The target was a Metanogen output domain-containing protein from Bacteria, or possibly one domain of it.

Target sequence: MATEEKKKENLLEMLSYTVFGLAQGMWELFGDSSFATSTTIGDMMVARAEKAAGLEVQGETPDEILTEIVRLSVDELGLMEDGKAVFTGDHITIECDHCKGCTMCNGLQSHGVQPFYCSMFCMASSALREGTGHKNRFLSRKYDEGTKTCTIEIQTMQ

Starting minibinder sequence: NEEVKELIEMADEIIKKSKNEKAKKLLRRAKSFLEAYAEIDDDDDEGDFLLAPVRAFLEFLKKNQ

Structure prediction before any mutation:
């Protein structure tokens, strides 16, 4: 007989499979137009994370905003073990260490589904739009199996 | 969980109106998982976080069907 904790873990895993299937279906139906959902996903994720942590994302510059999103993801949500965002011109590189979403993202990318649903991309895109007014374009996501790190590249559109 | 029940209702509305059989199959499967999840009465932040993409996808499908 599974414990209540194990039953909850199993149902959360099944919810993750639901997200996986919907993301794949969205891509099959809409392709690149699926990226229209990324900022909306991000808005909702940031709002839910702020409620859970009892805070508001702060920051005046893109660097400050993304540093806070990374801190929230590591320290308040536990989505990944560590992370950092680097801003170079209009490019942003987000490095994610042991991100819990990587299994899903890797599986989807192996099926040719671009990561419009990636939590870090969605949250970063949302927070930058809210804090700076700039739109953001997904450039790439790469995963290193040896280090369990994900590198996301974003272009800010000023 | 009231948000999960709302999402199940949204999925049903899309299924009833959609003429896209692939979308309907996808949503019926998603609805089944959501129904199982609705039986959990908790304020689990991880579950709430995962519901964000589900809502965004369903809202997009509703508008673009």
């Amino acid at each position: 007989m599974a414990t209540e904790e194990k039953k909850k873990e199993n149902l959360l895993e099944m919810l993750s499979y639901t997200v996986f299937g919907l993301a794949q279906g969205m891509w099959e139906l809409f392709g690149d137009s699926s990226f229209a959902t990324s900022t909306t996903i991000g808005d909702m994720m940031v709002a839910r994370a702020e409620k859970a942590a009892g805070l508001e994302v702060q920051g005046e510059t893109p660097d400050e905003i993304l540093t806070e999103i990374v801190r929230l993801s590591v320290d308040e949500l536990g989505l990944m073990e560590d992370g950092k965002a680097v801003f170079t011109g209009d490019h942003i590189t987000i490095e994610c260490d042991h991100c819990k979403g990587c299994t899903m993202c890797n599986g989807l990318q192996s099926h040719g589904v671009q990561p419009f649903y990636c939590s870090m991309f969605c949250m970063a895109s949302s927070a930058l739009r809210e804090g700076t007014g700039h739109k953001n374009r997904f450039l790439s996501r790469k995963y290193d199996e040896g280090t369990k790190t994900c590198t996301i590249e974003i272009q800010t559109m000023q | 969980n009231e948000e999960v029940k709302e999402l199940i209702e949204m999925a049903d509305e899309i299924i009833k109106k959609s003429k896209n059989e692939k979308a309907k199959k996808l949503l019926r499967r998603a609805k089944s998982f959501l129904e199982a999840y609705a039986e959990i009465d908790d304020d689990d932040d991880e579950g709430d976080f995962l519901l964000a993409p589900v809502r965004a996808f369903l809202e997009f499908l509703k508008k673009n069907q």

All structures and changes in binding described here were computed, not measured.

The first mutant carried A52G, in helix 3 of the binder, where the alanine lay against target M44, M45 and R48. Of the two designs, the starting one was predicted to be the better binder by far, and it remained the current lead. Glycine only grazed M44, and the salt bridge from binder E3 to target R48 disappeared. Removing the methyl group probably left a gap and made the helix less stable.

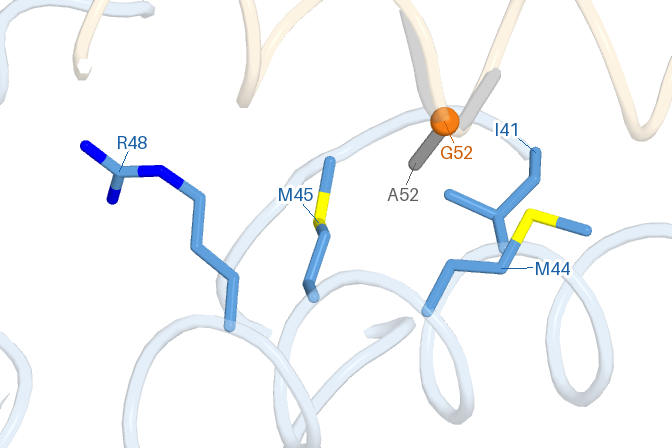
Close-up of A52G near target I41, M44, M45 and R48, with the old side chain in gray, the new one in orange and target residues in blue. The close-ups each come from a single predicted structure, whose polar contacts are dashed; only those that persist from model to model count as bonds in the text.

In L50Y/L51Q/N64H, both helix 3 leucines had rested on target L15, while the loop residue N64 had skimmed target F30. Predicted binding worsened. Y50 reached target L15, S16 and V19, and H64 met F30, but Q51 had no stable partner. Losing a nonpolar contact with L15 may have outweighed the additions, although no swap was tested alone.

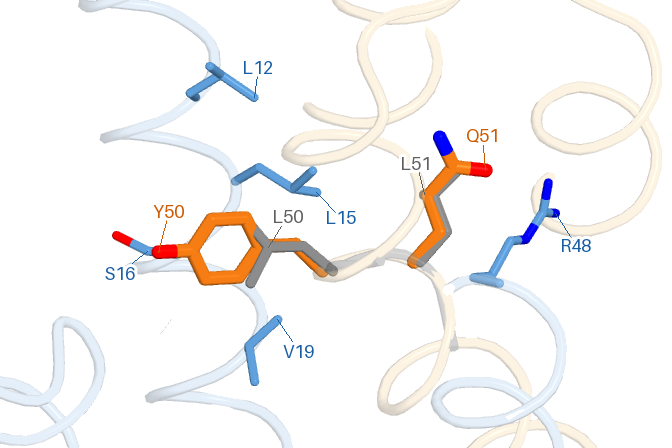
L50Y and L51Q beside target L12, L15, S16, V19 and R48.

L51V/N64H changed two of the same binder positions, the leucine on target L15 and the asparagine near target F30. The mutant was expected to associate less readily than the current lead. Neither new residue held a contact, and binder Y37 lost target L11. Both replacements of L51 had thus given up L15, suggesting a need for leucine's reach and nonpolar character, but the shared N64H could also have contributed.

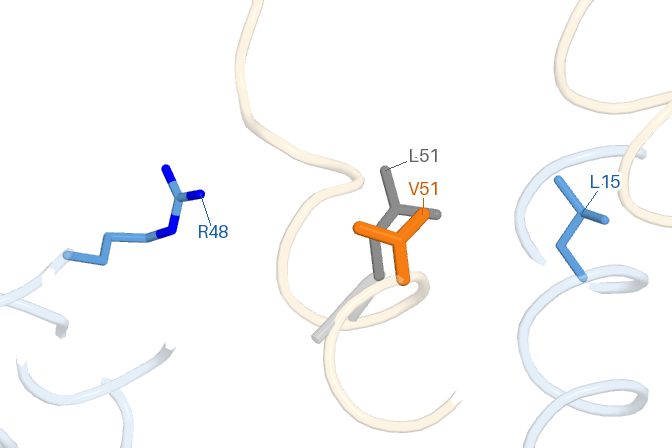
L51V with target L15 and R48.

D44W/P53T/E59F replaced a loop aspartate that formed a salt bridge with target K8, a helix 3 proline seated among target V19, I41 and M45, and a glutamate at the fringe of target M44. Computed affinity fell sharply. W44 lay along target K8, L12 and L15 but could not pair with the lysine's charge. T53 retained only V19, and F59 found no partner. The lost charge pair and the poorly filled site at position 53 were both plausible causes.

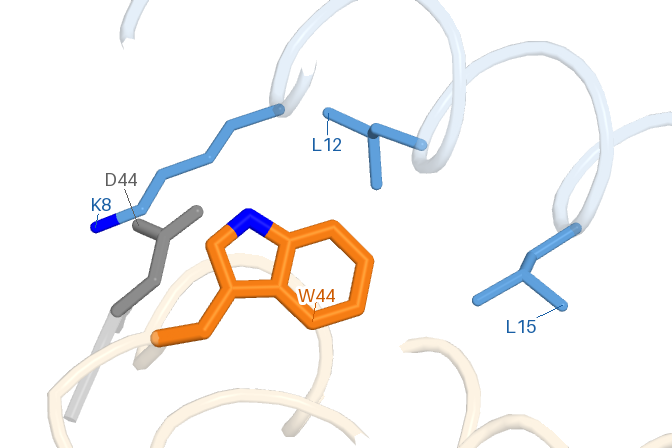
D44W next to target K8, L12 and L15.

D45N/L50I/F60L altered helix 3, where D45 had touched target A52, L50 had touched target L15, and F60 had covered target M26, F30 and T37. This mutant was predicted to bind much more weakly. It could not be placed reliably on the target, so no contacts were available to explain the result or apportion it among the swaps.

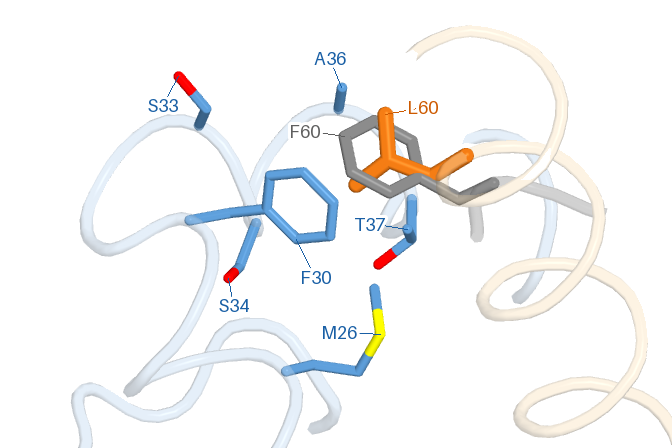
F60L and target M26, F30, S33, S34, A36 and T37.

D42E/P53F/F57Y involved a loop aspartate just within reach of target K8, the proline at target V19, I41 and M45, and a helix 3 phenylalanine surrounded by target L22, A23, M26, I41 and F116. Between this mutant and the current lead, the prediction favored the lead. E42 formed a salt bridge with K8, F53 added target Y117, and Y57 added target T37, while binder Y37 lost target L11. These mostly added contacts did not explain the decline. Crowding by the larger side chains, or burial of the tyrosine hydroxyl, may have been responsible.

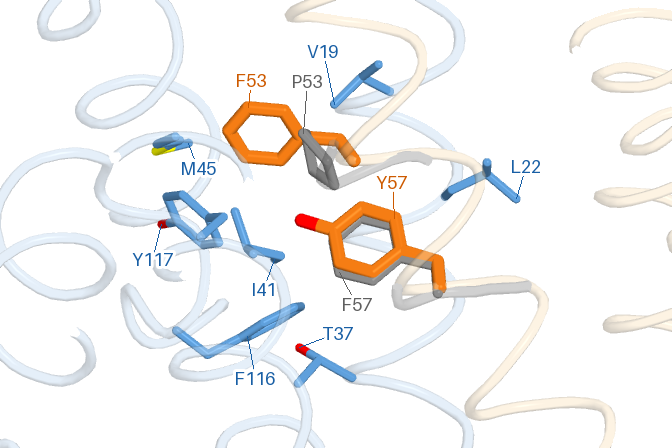
F57Y and P53F among target V19, L22, T37, I41, M45, F116 and Y117.

L34F enlarged a helix 2 residue that had only brushed target L15. Predicted binding held about steady, and the swap was not kept. The ring settled against target T18, a contact that apparently offered little net benefit.

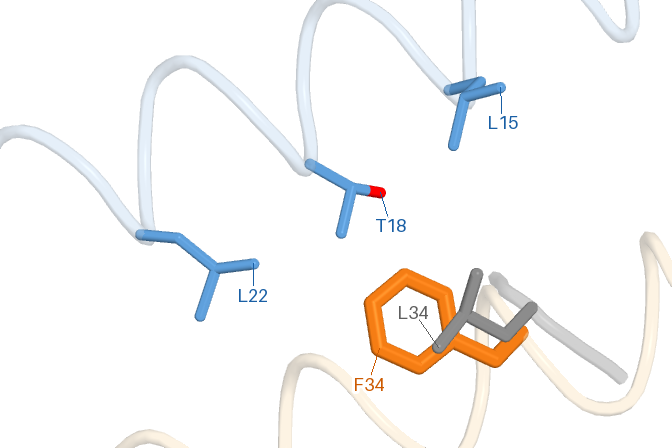
L34F near target L15, T18 and L22.

F33L changed the neighboring binder residue, whose ring lay on target M14 and T18. The mutant was expected to associate about as readily as the current lead, which was retained. Leucine preserved both contacts, suggesting that a nonpolar side chain sufficed here without being aromatic.

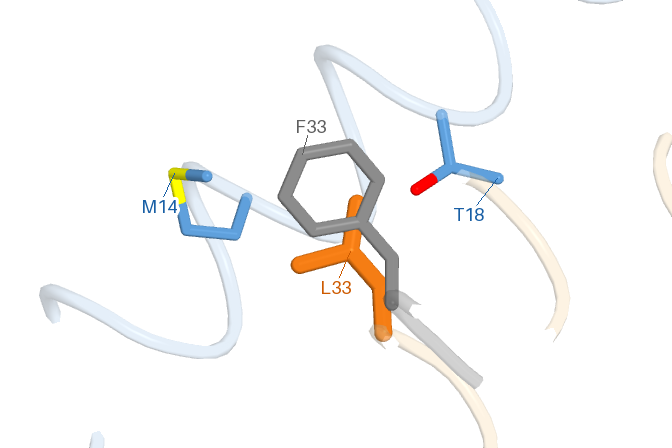
F33L with target M14 and T18.

F49Y/V54Y/R55V fell within helix 3. F49 had nestled among target M45, L77, S119 and M123, V54 had touched target L22, and R55 had lain on target M44, close to the like charge of target R48. Modelled affinity dropped steeply. Y49 left its site for R48, Y54 spread over target L15, T18, V19 and L22, and V55 kept M44. Binder E3 also lost its salt bridge. The largely nonpolar site at position 49 may have rejected the hydroxyl, or the bulky Y54 may have shifted the helix.

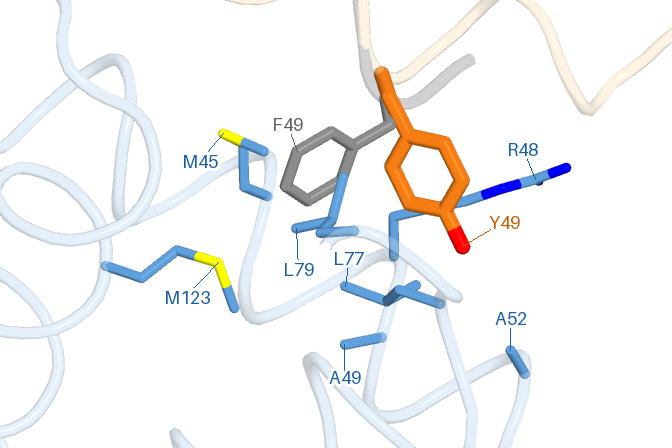
F49Y beside target M45, R48, A49, A52, L77, L79 and M123.

D48S/V54A shortened two helix 3 residues, an aspartate engaged in a backbone hydrogen bond with target R48 and the valine on target L22. Much poorer binding was predicted. S48 still formed a hydrogen bond with R48, but A54 scarcely reached L22. Removing a negative charge near the arginine and thinning the nonpolar contact could each have mattered. Together with V54Y, this hinted that position 54 suited an intermediate size, though both results involved other swaps.

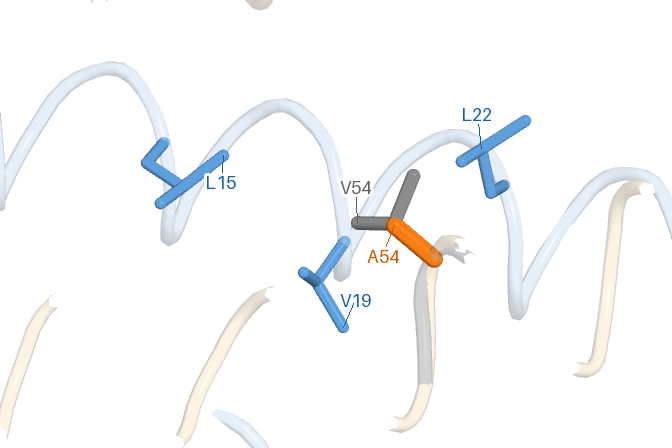
V54A near target L15, V19 and L22.

In N20T/E59S/L61Y, the loop residue N20 and helix 3 residue E59 had made only marginal contact with target L29 and M44, respectively, whereas L61 had rested on target M26 and F30. The current lead was computed to be much the stronger binder of the pair. T20 and S59 had no lasting contacts, Y61 added L29, and the salt bridge from binder E3 to target R48 was lost. Tyrosine may have fitted the nonpolar patch poorly, but the contacts did not clearly account for so large a decline.

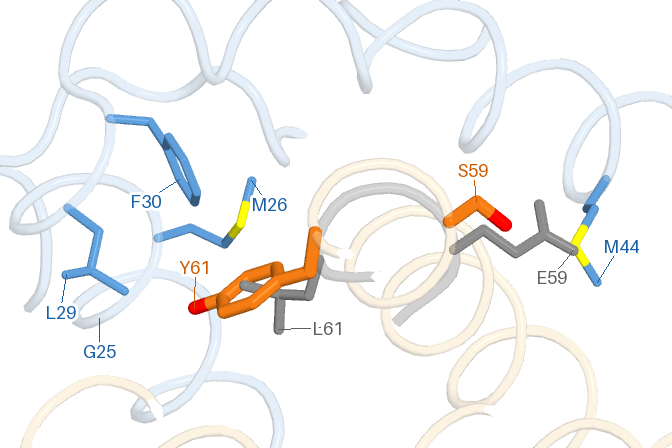
L61Y and E59S with target G25, M26, L29, F30 and M44.

D45L/P53H replaced the helix 3 aspartate beside target A52 and the proline among target V19, I41 and M45. Predicted binding improved greatly, and this mutant became the current lead. L45 touched target L77 as well as A52, probably suiting those nonpolar neighbors better than a charge had. H53 kept V19 and I41, reached target Y117 and formed a hydrogen bond to its backbone. Threonine and phenylalanine, each tried in a weaker mutant, had not made that bond, so histidine's combination of reach and polarity may have been important. The two swaps were not separated, however.

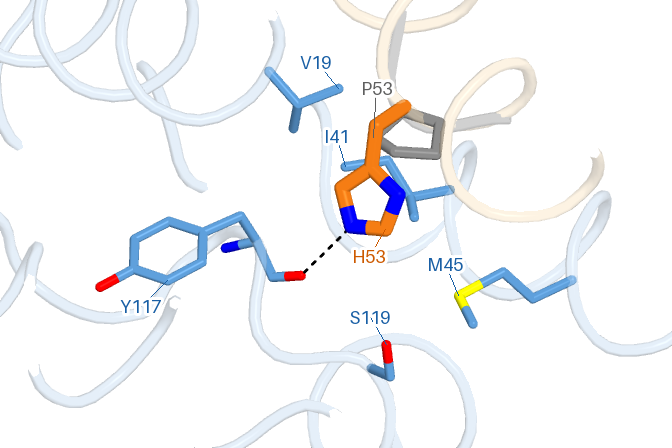
P53H among target V19, I41, M45, Y117 and S119.

A52P was made in the new lead, where the binder's alanine touched target M44 and R48. The mutant was expected to associate less readily. Proline kept both contacts and added target M45, but binder L45 lost target A52 and L77. Proline cannot donate a backbone hydrogen bond and may have distorted helix 3. With the glycine result, this pointed to a need for a small residue that favors a helix.

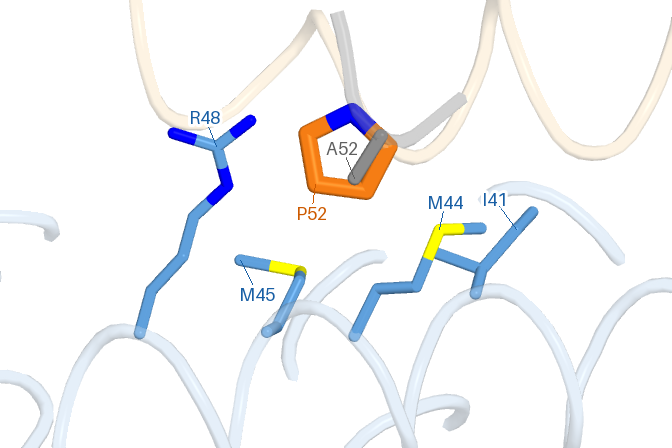
A52P near target I41, M44, M45 and R48.

F49I/F57L exchanged two helix 3 rings for aliphatic side chains. F49 had contacted target M45, R48, A49 and L79, and F57 had contacted target L22, A23, M26, I41 and F116. Computed affinity decreased markedly. I49 kept only M45 and L79, L57 kept only L22 and M26, and the salt bridges from the binder to target R48 and E28 vanished. The smaller residues probably underfilled their sites. Tyrosine at either position had also appeared in weaker mutants, consistent with a preference for phenylalanine.

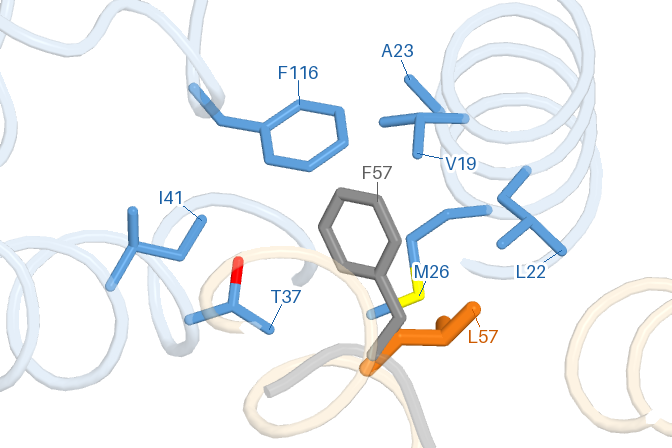
F57L and target V19, L22, A23, M26, T37, I41 and F116.

K22R changed a helix 2 lysine that formed a salt bridge with target E28. The mutant was predicted to bind about equally well and was not adopted. Arginine preserved the bridge and also touched target L29, so the two positive side chains appeared interchangeable.

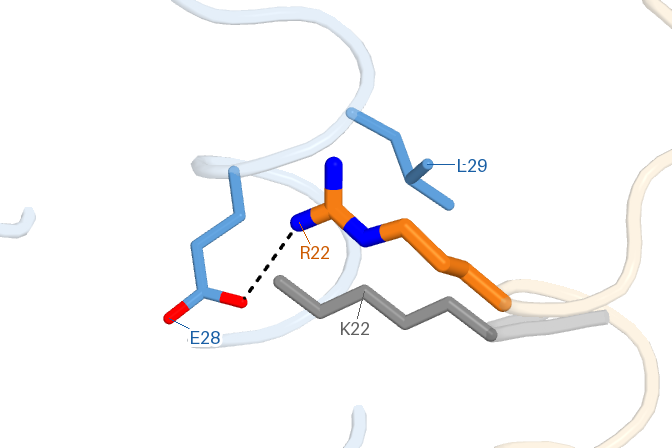
K22R beside target E28 and L29.

R29L replaced a helix 2 arginine that had no consistent contact with the target. Of the two designs, the mutant was the better predicted binder, and it became the current lead. The new leucine lay against target T18, G21 and L22, while binder L26 gained target M26 and binder F33 shifted from target M14 toward V19. Leucine likely covered the uncharged surface by G21 well, since the gain came despite loss of the salt bridge from binder K22 to target E28.

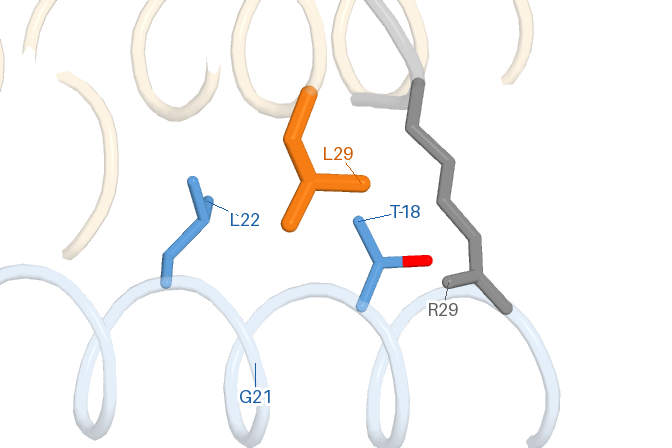
R29L with target T18, G21 and L22.

A36L/E39Q/G47A changed residues with only glancing contacts: A36 with target L11 and L15 and E39 with L11, both from helix 2, and G47 with target L12 from helix 3. Predicted binding improved, and the swaps were carried forward. L36 sat against target L11, M14 and L15, while Q39 and A47 stayed peripheral. Added nonpolar packing was a likely contributor, and alanine may have steadied helix 3, but the individual effects were unresolved.

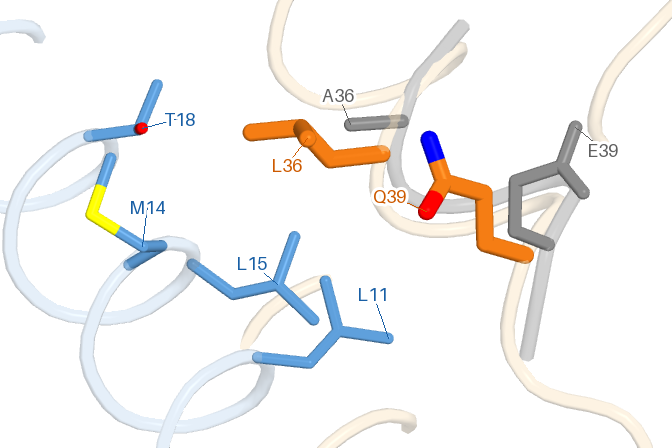
A36L and E39Q near target L11, M14, L15 and T18.

This last mutant was the best design overall. It carried R29L/A36L/E39Q/D45L/G47A/P53H, had a confidently modelled interface and was predicted to bind far better than the starting design.

Final sequence: NEEVKELIEMADEIIKKSKNEKAKKLLRLAKSFLELYAQIDDDDLEADFLLAHVRAFLEFLKKNQ

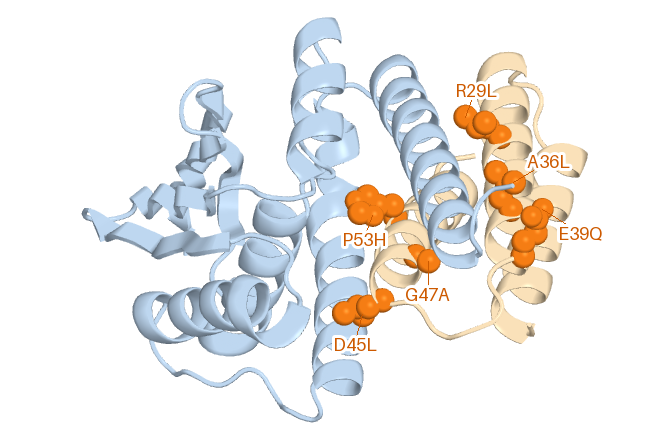
The whole final complex, with the target in pale blue, the binder in pale orange and side chains that differ from the start as orange spheres.

Overall, the predictions favored broad, closely fitted nonpolar coverage of this target. On binder helix 2, they favored leucine at position 29 against target T18, G21 and L22 and, as part of a combined change, at position 36 against target L11, M14 and L15. Position 33 accepted phenylalanine or leucine. On helix 3, the preferred designs kept phenylalanine at position 49 by target M45, at 57 between target L22, M26, I41 and F116, and at 60 over target M26 and F30. They also kept alanine at 52, valine at 54 and leucines at 50, 51 and 61. The largest predicted gain paired leucine at 45, near target A52 and L77, with histidine at 53, hydrogen bonded to the backbone of target Y117. Salt bridges from binder E3 to target R48 and from binder D44 to target K8 remained in the best design.

The predictions disfavored glycine or proline at binder position 52. They also argued against shrinking the helix 3 phenylalanines or placing tyrosine in that helix's nonpolar sites, although this evidence came from combined swaps. Extra contacts alone did not ensure better predicted binding when a side chain's size or polarity was poorly matched to its site.